# A nanobody meets a DUF1488 protein

The target is a DUF1488 family protein from Burkholderiaceae, possibly just one domain of it.

Target sequence: MSYEQTPGTLPIEISHDVRFTLTIDGVEQRFVISREALEDHFGYEVGRIGAAVEAFGRGKVRIFEVAVRKPNIGETDSIVITTFDF

Starting nanobody: QVQLVESGGGLVQAGDSLTLSCAASGRTSSIYRMGWFRQHPGKEREFVASIRWSDGSTYYADSVKGRFTISRDDVKNMVYLQMNSLKPEDTAVYYCAAATPSKDSDGYRVPAYWGQGTQVTVSS

Folding the sequences together gives this model.
């Protein structure tokens, strides 16, 4: 299995969650990691601009490892990663 | 070892309310977050709500915000899910989950603990 952050994409904070896209074995898949996971595992500090994306950056390797193991929940939506995946 | 037992599921009509309960037992002092997931027929489990044990802060899936409330009783080691304004779309098996530290003293990951599930059926 090979994977990378999809070229030309950036992680984006949406309602305090972080949305990101991976290319996994040549196929693009969108993901969302929850605010609570970022708080529990990656040092998210509420109230500072950009803190969610910074926390994502601190955890990027681990987040990607978890993301690629998530089962497909449908072809139309982002796969959600929560604290319970870590 | 942590054991989780859900209760409170059942058959109700749209618009009704239900409270689910989850009792945690065993080595509960390592739990830092508890939550609820649900699994619709033929689908993967989906996140519903969680509560951080240290400060009681809550987090909800968008589909249940304003209708569901997660709460805890840290004396009884209980977590509750109050479900109001139930819809047929809420029909699922509901699972309690407990998160423990991601590593033990040897650095190995410890997976989340899960209950056996309780069925909630909402008829129109």
């Amino acid at each position: 299995m090979s994977y990378e952050q999809t070229p030309g994409t950036l992680p984006i904070e949406i309602s305090h969650d972080v949305r990101f896209t991976l290319t996994i074995d040549g196929v693009e898949q969108r993901f969302v990691i929850s605010r609570e996971a970022l708080e529990d595992h990656f040092g998210y500090e509420v109230g500072r601009i950009g803190a969610a994306v910074e926390a994502f950056g601190r955890g990027k390797v681990r987040i990607f490892e978890v993301a690629v193991r998530k089962p497909n929940i449908g072809e139309t939506d982002s796969i959600v990663i929560t604290t319970f995946d870590f | 070892q942590v054991q989780l037992v859900e209760s409170g599921g059942g058959l109700v009509q749209a618009g009704d309310s239900l409270t689910l309960s989850c009792a945690a037992s065993g080595r509960t002092s390592s739990i830092y977050r508890m939550g609820w997931f649900r699994q619709h027929p033929g689908k993967e489990r989906e996140f519903v709500a969680s509560i951080r044990w240290s400060d009681g802060s809550t987090y909800y899936a968008d589909s249940v915000k304003g209708r569901f409330t997660i709460s805890r009783d840290d004396v009884k080691n209980m977590v509750y899910l109050q479900m109001n304004s139930l819809k047929p779309e809420d029909t699922a098996v509901y699972y309690c989950a407990a998160a423990t530290p991601s590593k033990d003293s040897d650095g190995y990951r410890v997976p989340a603990y899960w209950g056996q599930g309780t069925q909630v059926t909402v008829s129109s």

Numbering runs sequentially along each chain, not by an antibody scheme. The target's site includes a helical stretch carrying Arg35, Glu36, Glu39, Asp40 and His41, plus the chain's end around Phe84.

All structures and binding effects here are computational predictions, not measurements. Each round alters the incumbent, the best design so far, and is judged against it. Changes always refer to nanobody residues.

## The loops facing the helix

Problem: Does binding survive Tyr59Phe intact?

Solution: No, it is predicted to weaken. In CDR2, Tyr59 lies against the target's Ser34, Arg35 and Glu36 and hydrogen-bonds to Asp17. Phenylalanine lacks only the hydroxyl, so that bond probably matters, though the variant has no reliable pose to inspect.

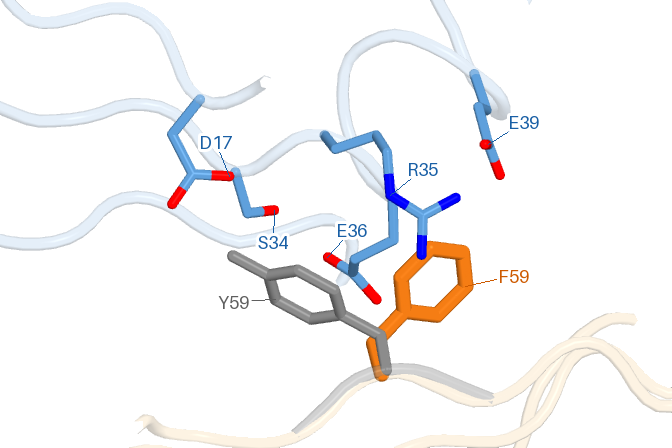
Tyr59Phe overlaid on the earlier pose near Asp17 and Arg35, with the old side chain gray, the new orange and target residues blue. Only one of the repeated predictions is pictured each time, with dashes for its possible hydrogen bonds; only those that persist from model to model count as bonds in the text.

Problem: After Arg33Gln, Tyr59Asn, Ala98Tyr and Arg109Thr, how well does the nanobody bind?

Solution: Less well, by prediction, with no trustworthy pose. Arg33 in CDR1 forms salt bridges with the target's Glu36, Glu39 and Asp40, which neutral glutamine cannot do. The other changes may share the blame.

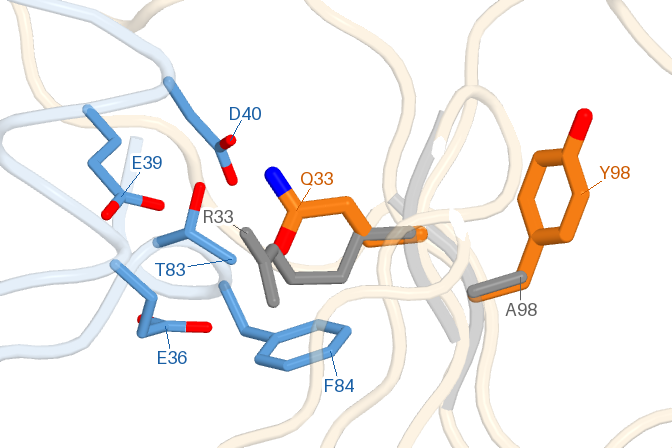
Arg33Gln and Ala98Tyr overlaid on the earlier pose near Glu36, Asp40 and Phe84.

Problem: Are Arg33Trp, Tyr59Gln, Ala99Leu and Arg109Asn together enhancing, neutral or detrimental?

Solution: Detrimental to modelled affinity, and placement is uncertain. Tryptophan offers the target's acids bulk without charge, while glutamine gives up Tyr59's ring. Neither effect is isolated.

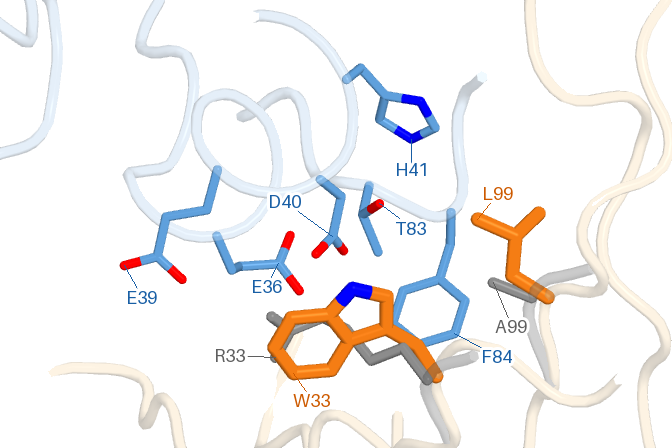
Arg33Trp and Ala99Leu overlaid on the earlier pose near Glu36 and Phe84.

Problem: How do Tyr59Phe and Ser102Lys alter the interaction?

Solution: It is predicted to diminish. Ser102 in CDR3 has no stable target contact to lose, and lysine there does not recover a dependable pose. The missing Tyr59 hydroxyl may be explanation enough.

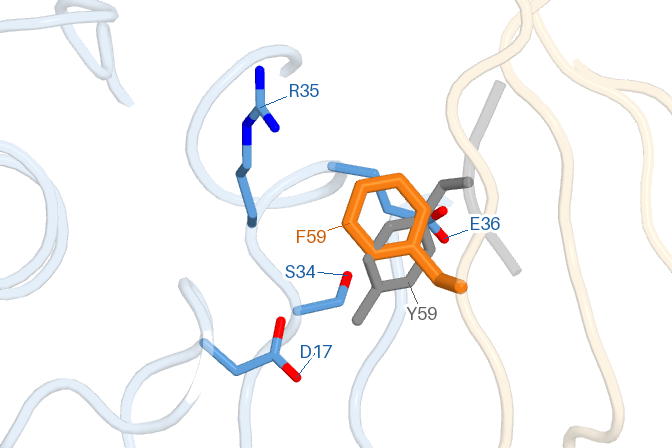
Tyr59Phe beside the target's Asp17, Ser34, Arg35 and Glu36.

## Around Asp40, His41 and Arg62

Problem: What's the verdict on Tyr32Leu with Arg109Pro?

Solution: Unfavourable, with weaker computed binding and an unresolved pose. Tyr32 in CDR1 rests on the target's Asp40 and hydrogen-bonds to His41, a bond leucine cannot make. Proline removes Arg109's positive charge near the target's Arg62, but may constrain CDR3.

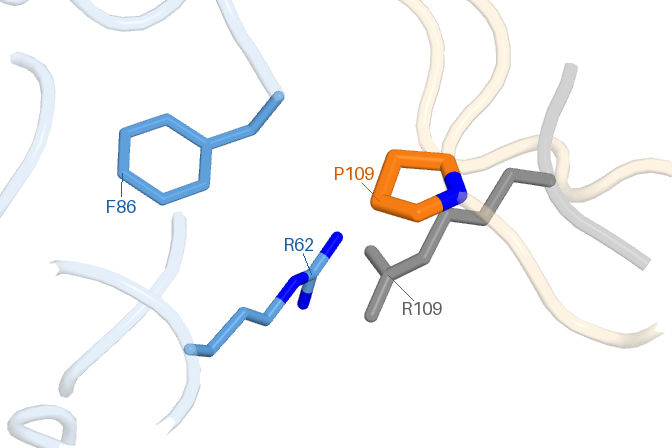
Arg109Pro near the target's Arg62 and Phe86.

Problem: Do Met34Ile, Gly35Lys, Tyr59Gln and Arg109Pro weaken or strengthen the grip?

Solution: They are expected to weaken it, and no convincing pose emerges. The nanobody's Met34 and Gly35 only graze the target's Phe84. Lysine may crowd the space glycine leaves, and Tyr59's ring is lost too.

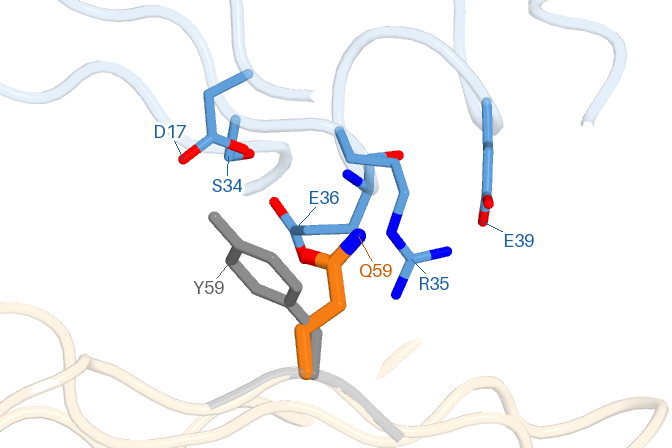
Tyr59Gln overlaid on the earlier pose near Asp17, Arg35 and Glu36.

Problem: Does binding come through Tyr32Leu alone intact?

Solution: No, modelled binding weakens and the pose becomes doubtful. This incumbent may depend on tyrosine's hydrogen bond to the target's His41 or its packing on Asp40.

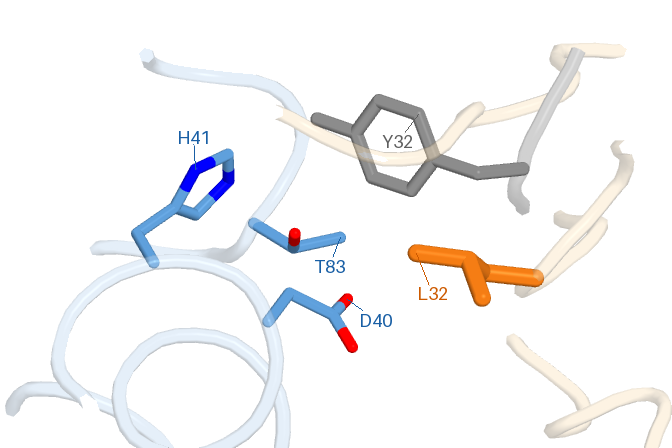
Tyr32Leu beside the target's Asp40, His41 and Thr83.

Problem: How well does the nanobody bind after Arg109Met?

Solution: Probably less well, as computed. Removing a positive charge near the target's Arg62 should ease repulsion, yet no secure pose results. The contacts do not explain this.

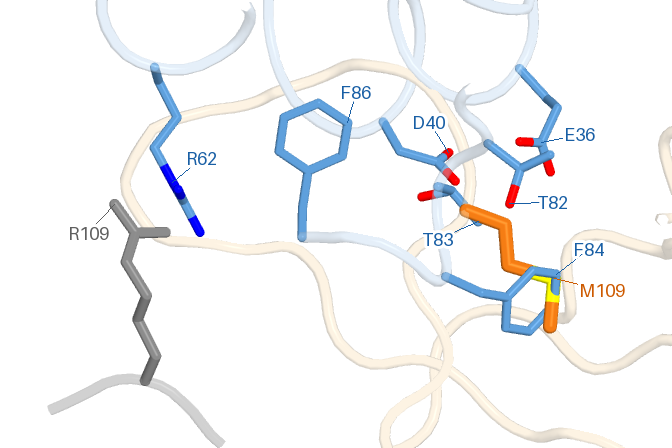
Arg109Met overlaid on the earlier pose near Arg62, Phe84 and Phe86.

## Around Phe84 and Phe86

Problem: Is Ala99Lys enhancing, neutral or detrimental?

Solution: Enhancing for predicted affinity, so it joins the incumbent. Ala99 in CDR3 touches the target's Phe84, while lysine reaches Phe86 as well, plausibly because its long hydrocarbon stem suits aromatic rings. The nanobody's Ser102 also gains a hydrogen bond to Phe86's backbone.

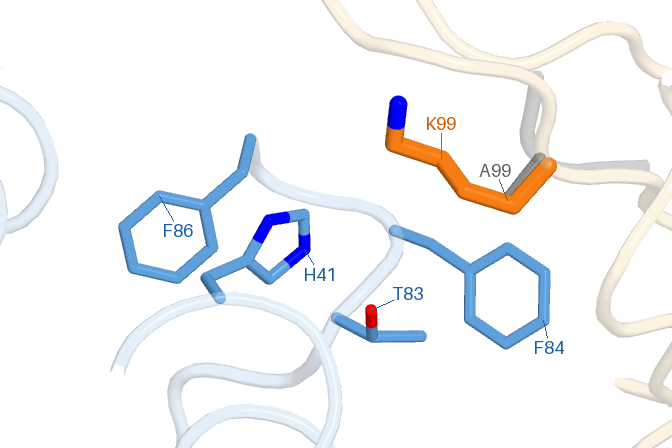
Ala99Lys beside the target's Phe84 and Phe86.

Problem: What do Arg33Tyr, Tyr59Met, Ser102Tyr and Ala112Gln do to the interaction?

Solution: They sharply diminish it in the prediction, leaving no credible pose. Arg33's salt bridge to the target's Asp40 is forfeited. Also at stake are Tyr59's packing on the helix, Ser102's hydrogen bonds to Arg62 and Phe86, and Ala112's contact with Phe84.

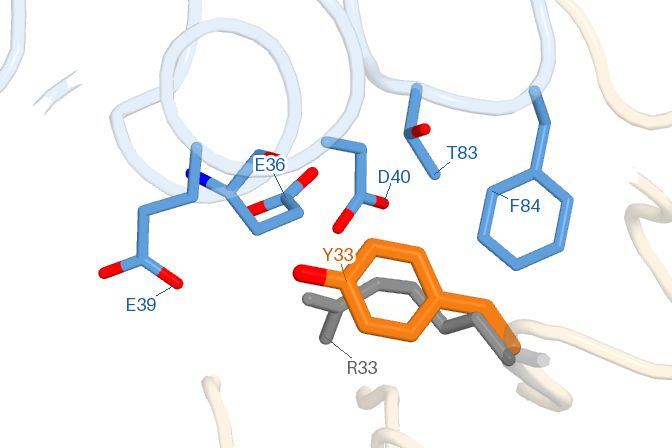
Arg33Tyr overlaid on the earlier pose near Glu36, Asp40 and Phe84.

Problem: What's the verdict on Tyr32Leu with Arg109Phe?

Solution: Neutral: predicted binding is about the same, and the incumbent stays. Leucine loses tyrosine's contact with the target's Asp40, while phenylalanine settles against Phe86, which arginine only brushed. The two may cancel.

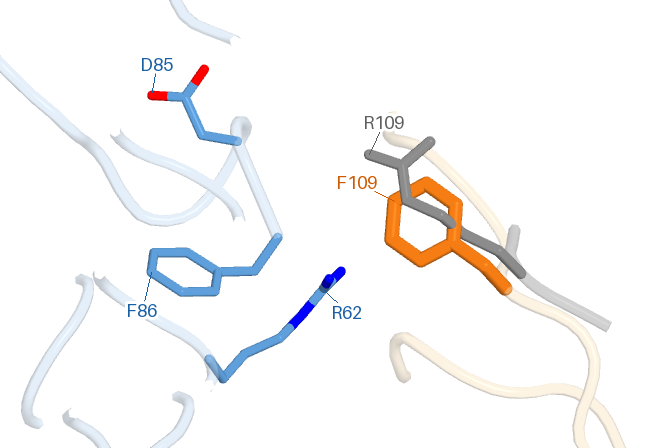
Arg109Phe near the target's Arg62, Asp85 and Phe86.

Problem: Do Tyr32Ala, Arg33Lys, Gly35Ser and Ser50Lys loosen or tighten the grip?

Solution: They loosen the computed grip greatly, and the pose is unreliable. Lysine keeps Arg33's charge but lacks its flat, hydrogen-bonding head. Ser50 in CDR2 sits against the target's Phe84, where a long side chain may not fit. No single cause can be picked out.

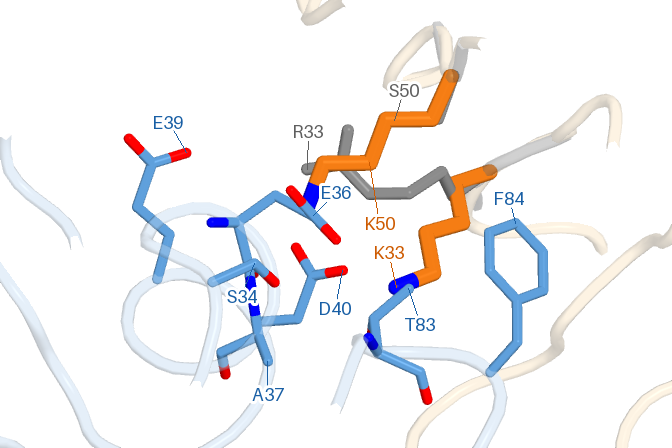
Arg33Lys and Ser50Lys overlaid on the earlier pose near Glu36, Asp40 and Phe84.

Problem: Does binding survive Tyr32Ile, Lys99Arg, Ser102Thr and Arg109Phe?

Solution: No, it is predicted to weaken greatly, with no settled pose. Arginine's broader tip might disturb Lys99's fit against the target's Phe84 and Phe86, and branched threonine might upset Ser102's hydrogen bonds. Both are guesses, given the accompanying changes.

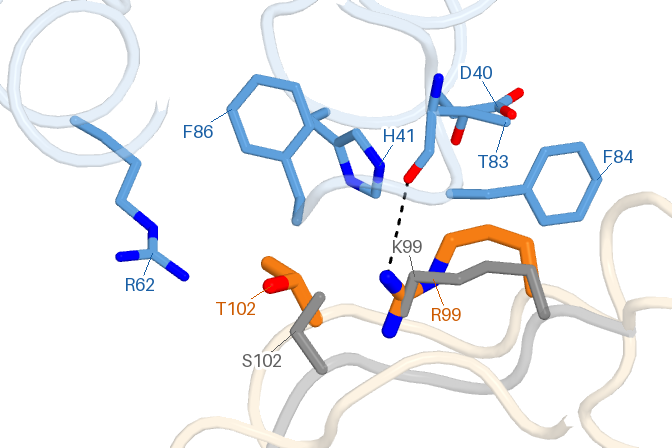
Lys99Arg and Ser102Thr near the target's Arg62, Phe84 and Phe86.

## CDR2 and the core of the site

Problem: After Ser57Asp, Pro101Lys, Asp106Ser and Tyr108Phe, how well does the nanobody bind?

Solution: Probably better, by prediction, and all four carry forward. Ser57 had no lasting contact, but aspartate forms a salt bridge with the target's Arg35, despite sitting near negative Glu39. The three CDR3 positions make no regular target contact before or after, and Ser102 loses its bond to Phe86. The bridge is a plausible cause, though never tested alone.

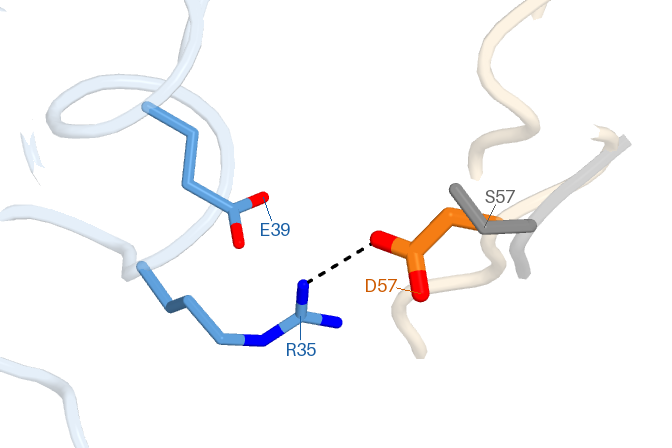
Ser57Asp beside the target's Arg35 and Glu39.

Problem: Are Ser50Tyr, Arg52Tyr, Gly107Leu and Ala112Tyr enhancing, neutral or detrimental?

Solution: Strongly detrimental to modelled affinity, with placement in doubt. Ser50 hydrogen-bonds to the target's Glu36 beside Phe84, where a ring may be too large. Replacing Arg52 also sacrifices a salt bridge with Glu39.

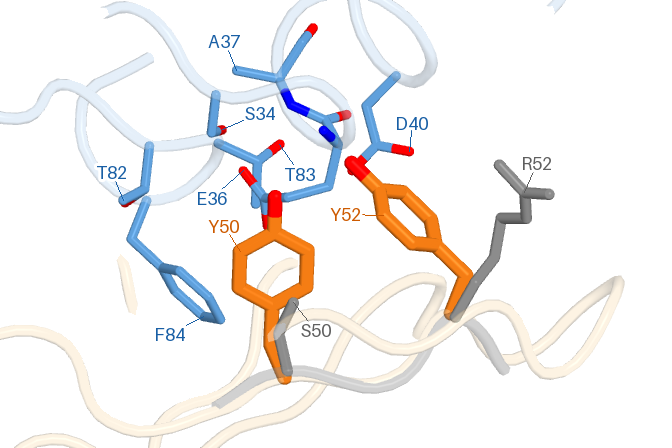
Arg52Tyr and Ser50Tyr overlaid on the earlier pose near Glu36, Asp40 and Phe84.

Problem: How do Met34Tyr, Ser50Gly, Ala98Val and Ala112Leu alter the interaction?

Solution: It is expected to diminish greatly, and no firm pose appears. Glycine lacks Ser50's hydroxyl for bonding to the target's Glu36. The other changes add bulk at the fringe of Phe84 and could crowd it.

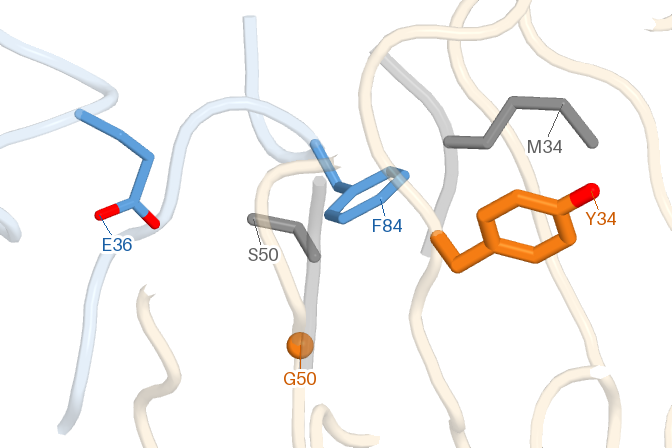
Ser50Gly and Met34Tyr near the target's Glu36 and Phe84.

## The His41 edge

Problem: What's the verdict on Tyr32Leu with Ser102Glu?

Solution: Favourable: computed binding improves, and both are kept. Leucine retains the packing on the target's Asp40 but drops the hydrogen bond to His41. Neither serine nor glutamate at 102 holds a target contact, so contacts do not explain the gain. Since Tyr32Leu alone hurt the starting design, its surroundings seem to matter.

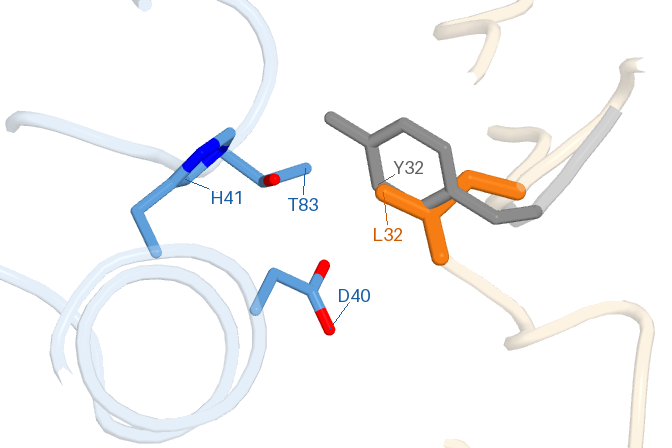
Tyr32Leu beside the target's Asp40, His41 and Thr83.

Problem: Does Arg109Met now weaken or strengthen the grip?

Solution: It strengthens the predicted grip and is kept. In this incumbent Arg109 lies against the target's His41, and methionine does likewise. An uncharged chain may suit that contact better, but the same change hurt the starting design, so any benefit depends on context.

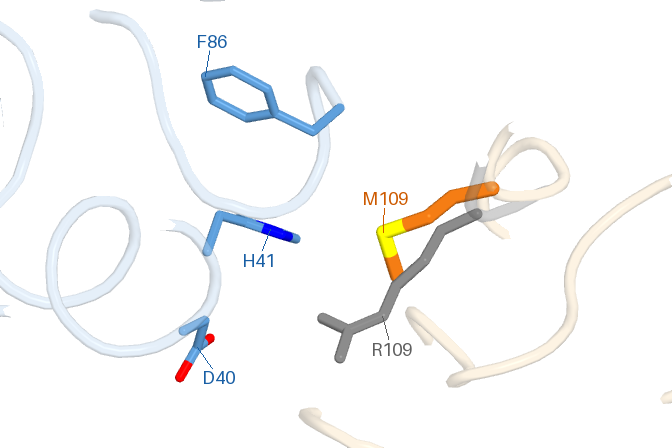
Arg109Met near the target's Asp40, His41 and Phe86.

## What the target wants

The best design carries Tyr32Leu, Ser57Asp, Ala99Lys, Pro101Lys, Ser102Glu, Asp106Ser, Tyr108Phe and Arg109Met. It is predicted to bind far better than the start, with a confidently modelled interface.

Final nanobody: QVQLVESGGGLVQAGDSLTLSCAASGRTSSILRMGWFRQHPGKEREFVASIRWSDGDTYYADSVKGRFTISRDDVKNMVYLQMNSLKPEDTAVYYCAAKTKEKDSSGFMVPAYWGQGTQVTVSS

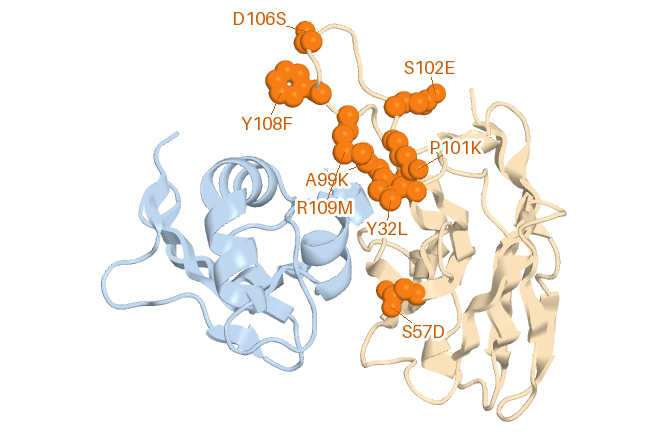
The final complex, with the target pale blue, the nanobody pale orange and changed side chains as orange spheres.

The predictions favor matching the helix's charges: the nanobody's Arg33 and Arg52 face the target's Glu36, Glu39 and Asp40, while its Asp57 meets Arg35. They favor tyrosine at 59, with a hydroxyl for the target's Asp17, and small, polar serine at 50 for Glu36. The target's Phe84 is cradled by the nanobody's Arg33, Phe37, Ser50, Ala97 and long-stemmed Lys99. Framework residues Glu44 and Phe47 rest on the target's Pro71 and Thr82.

Leucine at 32 and methionine at 109 are favored only once other changes are in place. The predictions discourage replacing Arg33, Ser50, Arg52 or Tyr59, or adding bulk at 34, 35, 98 and 112, although of these positions only 59 was tested alone.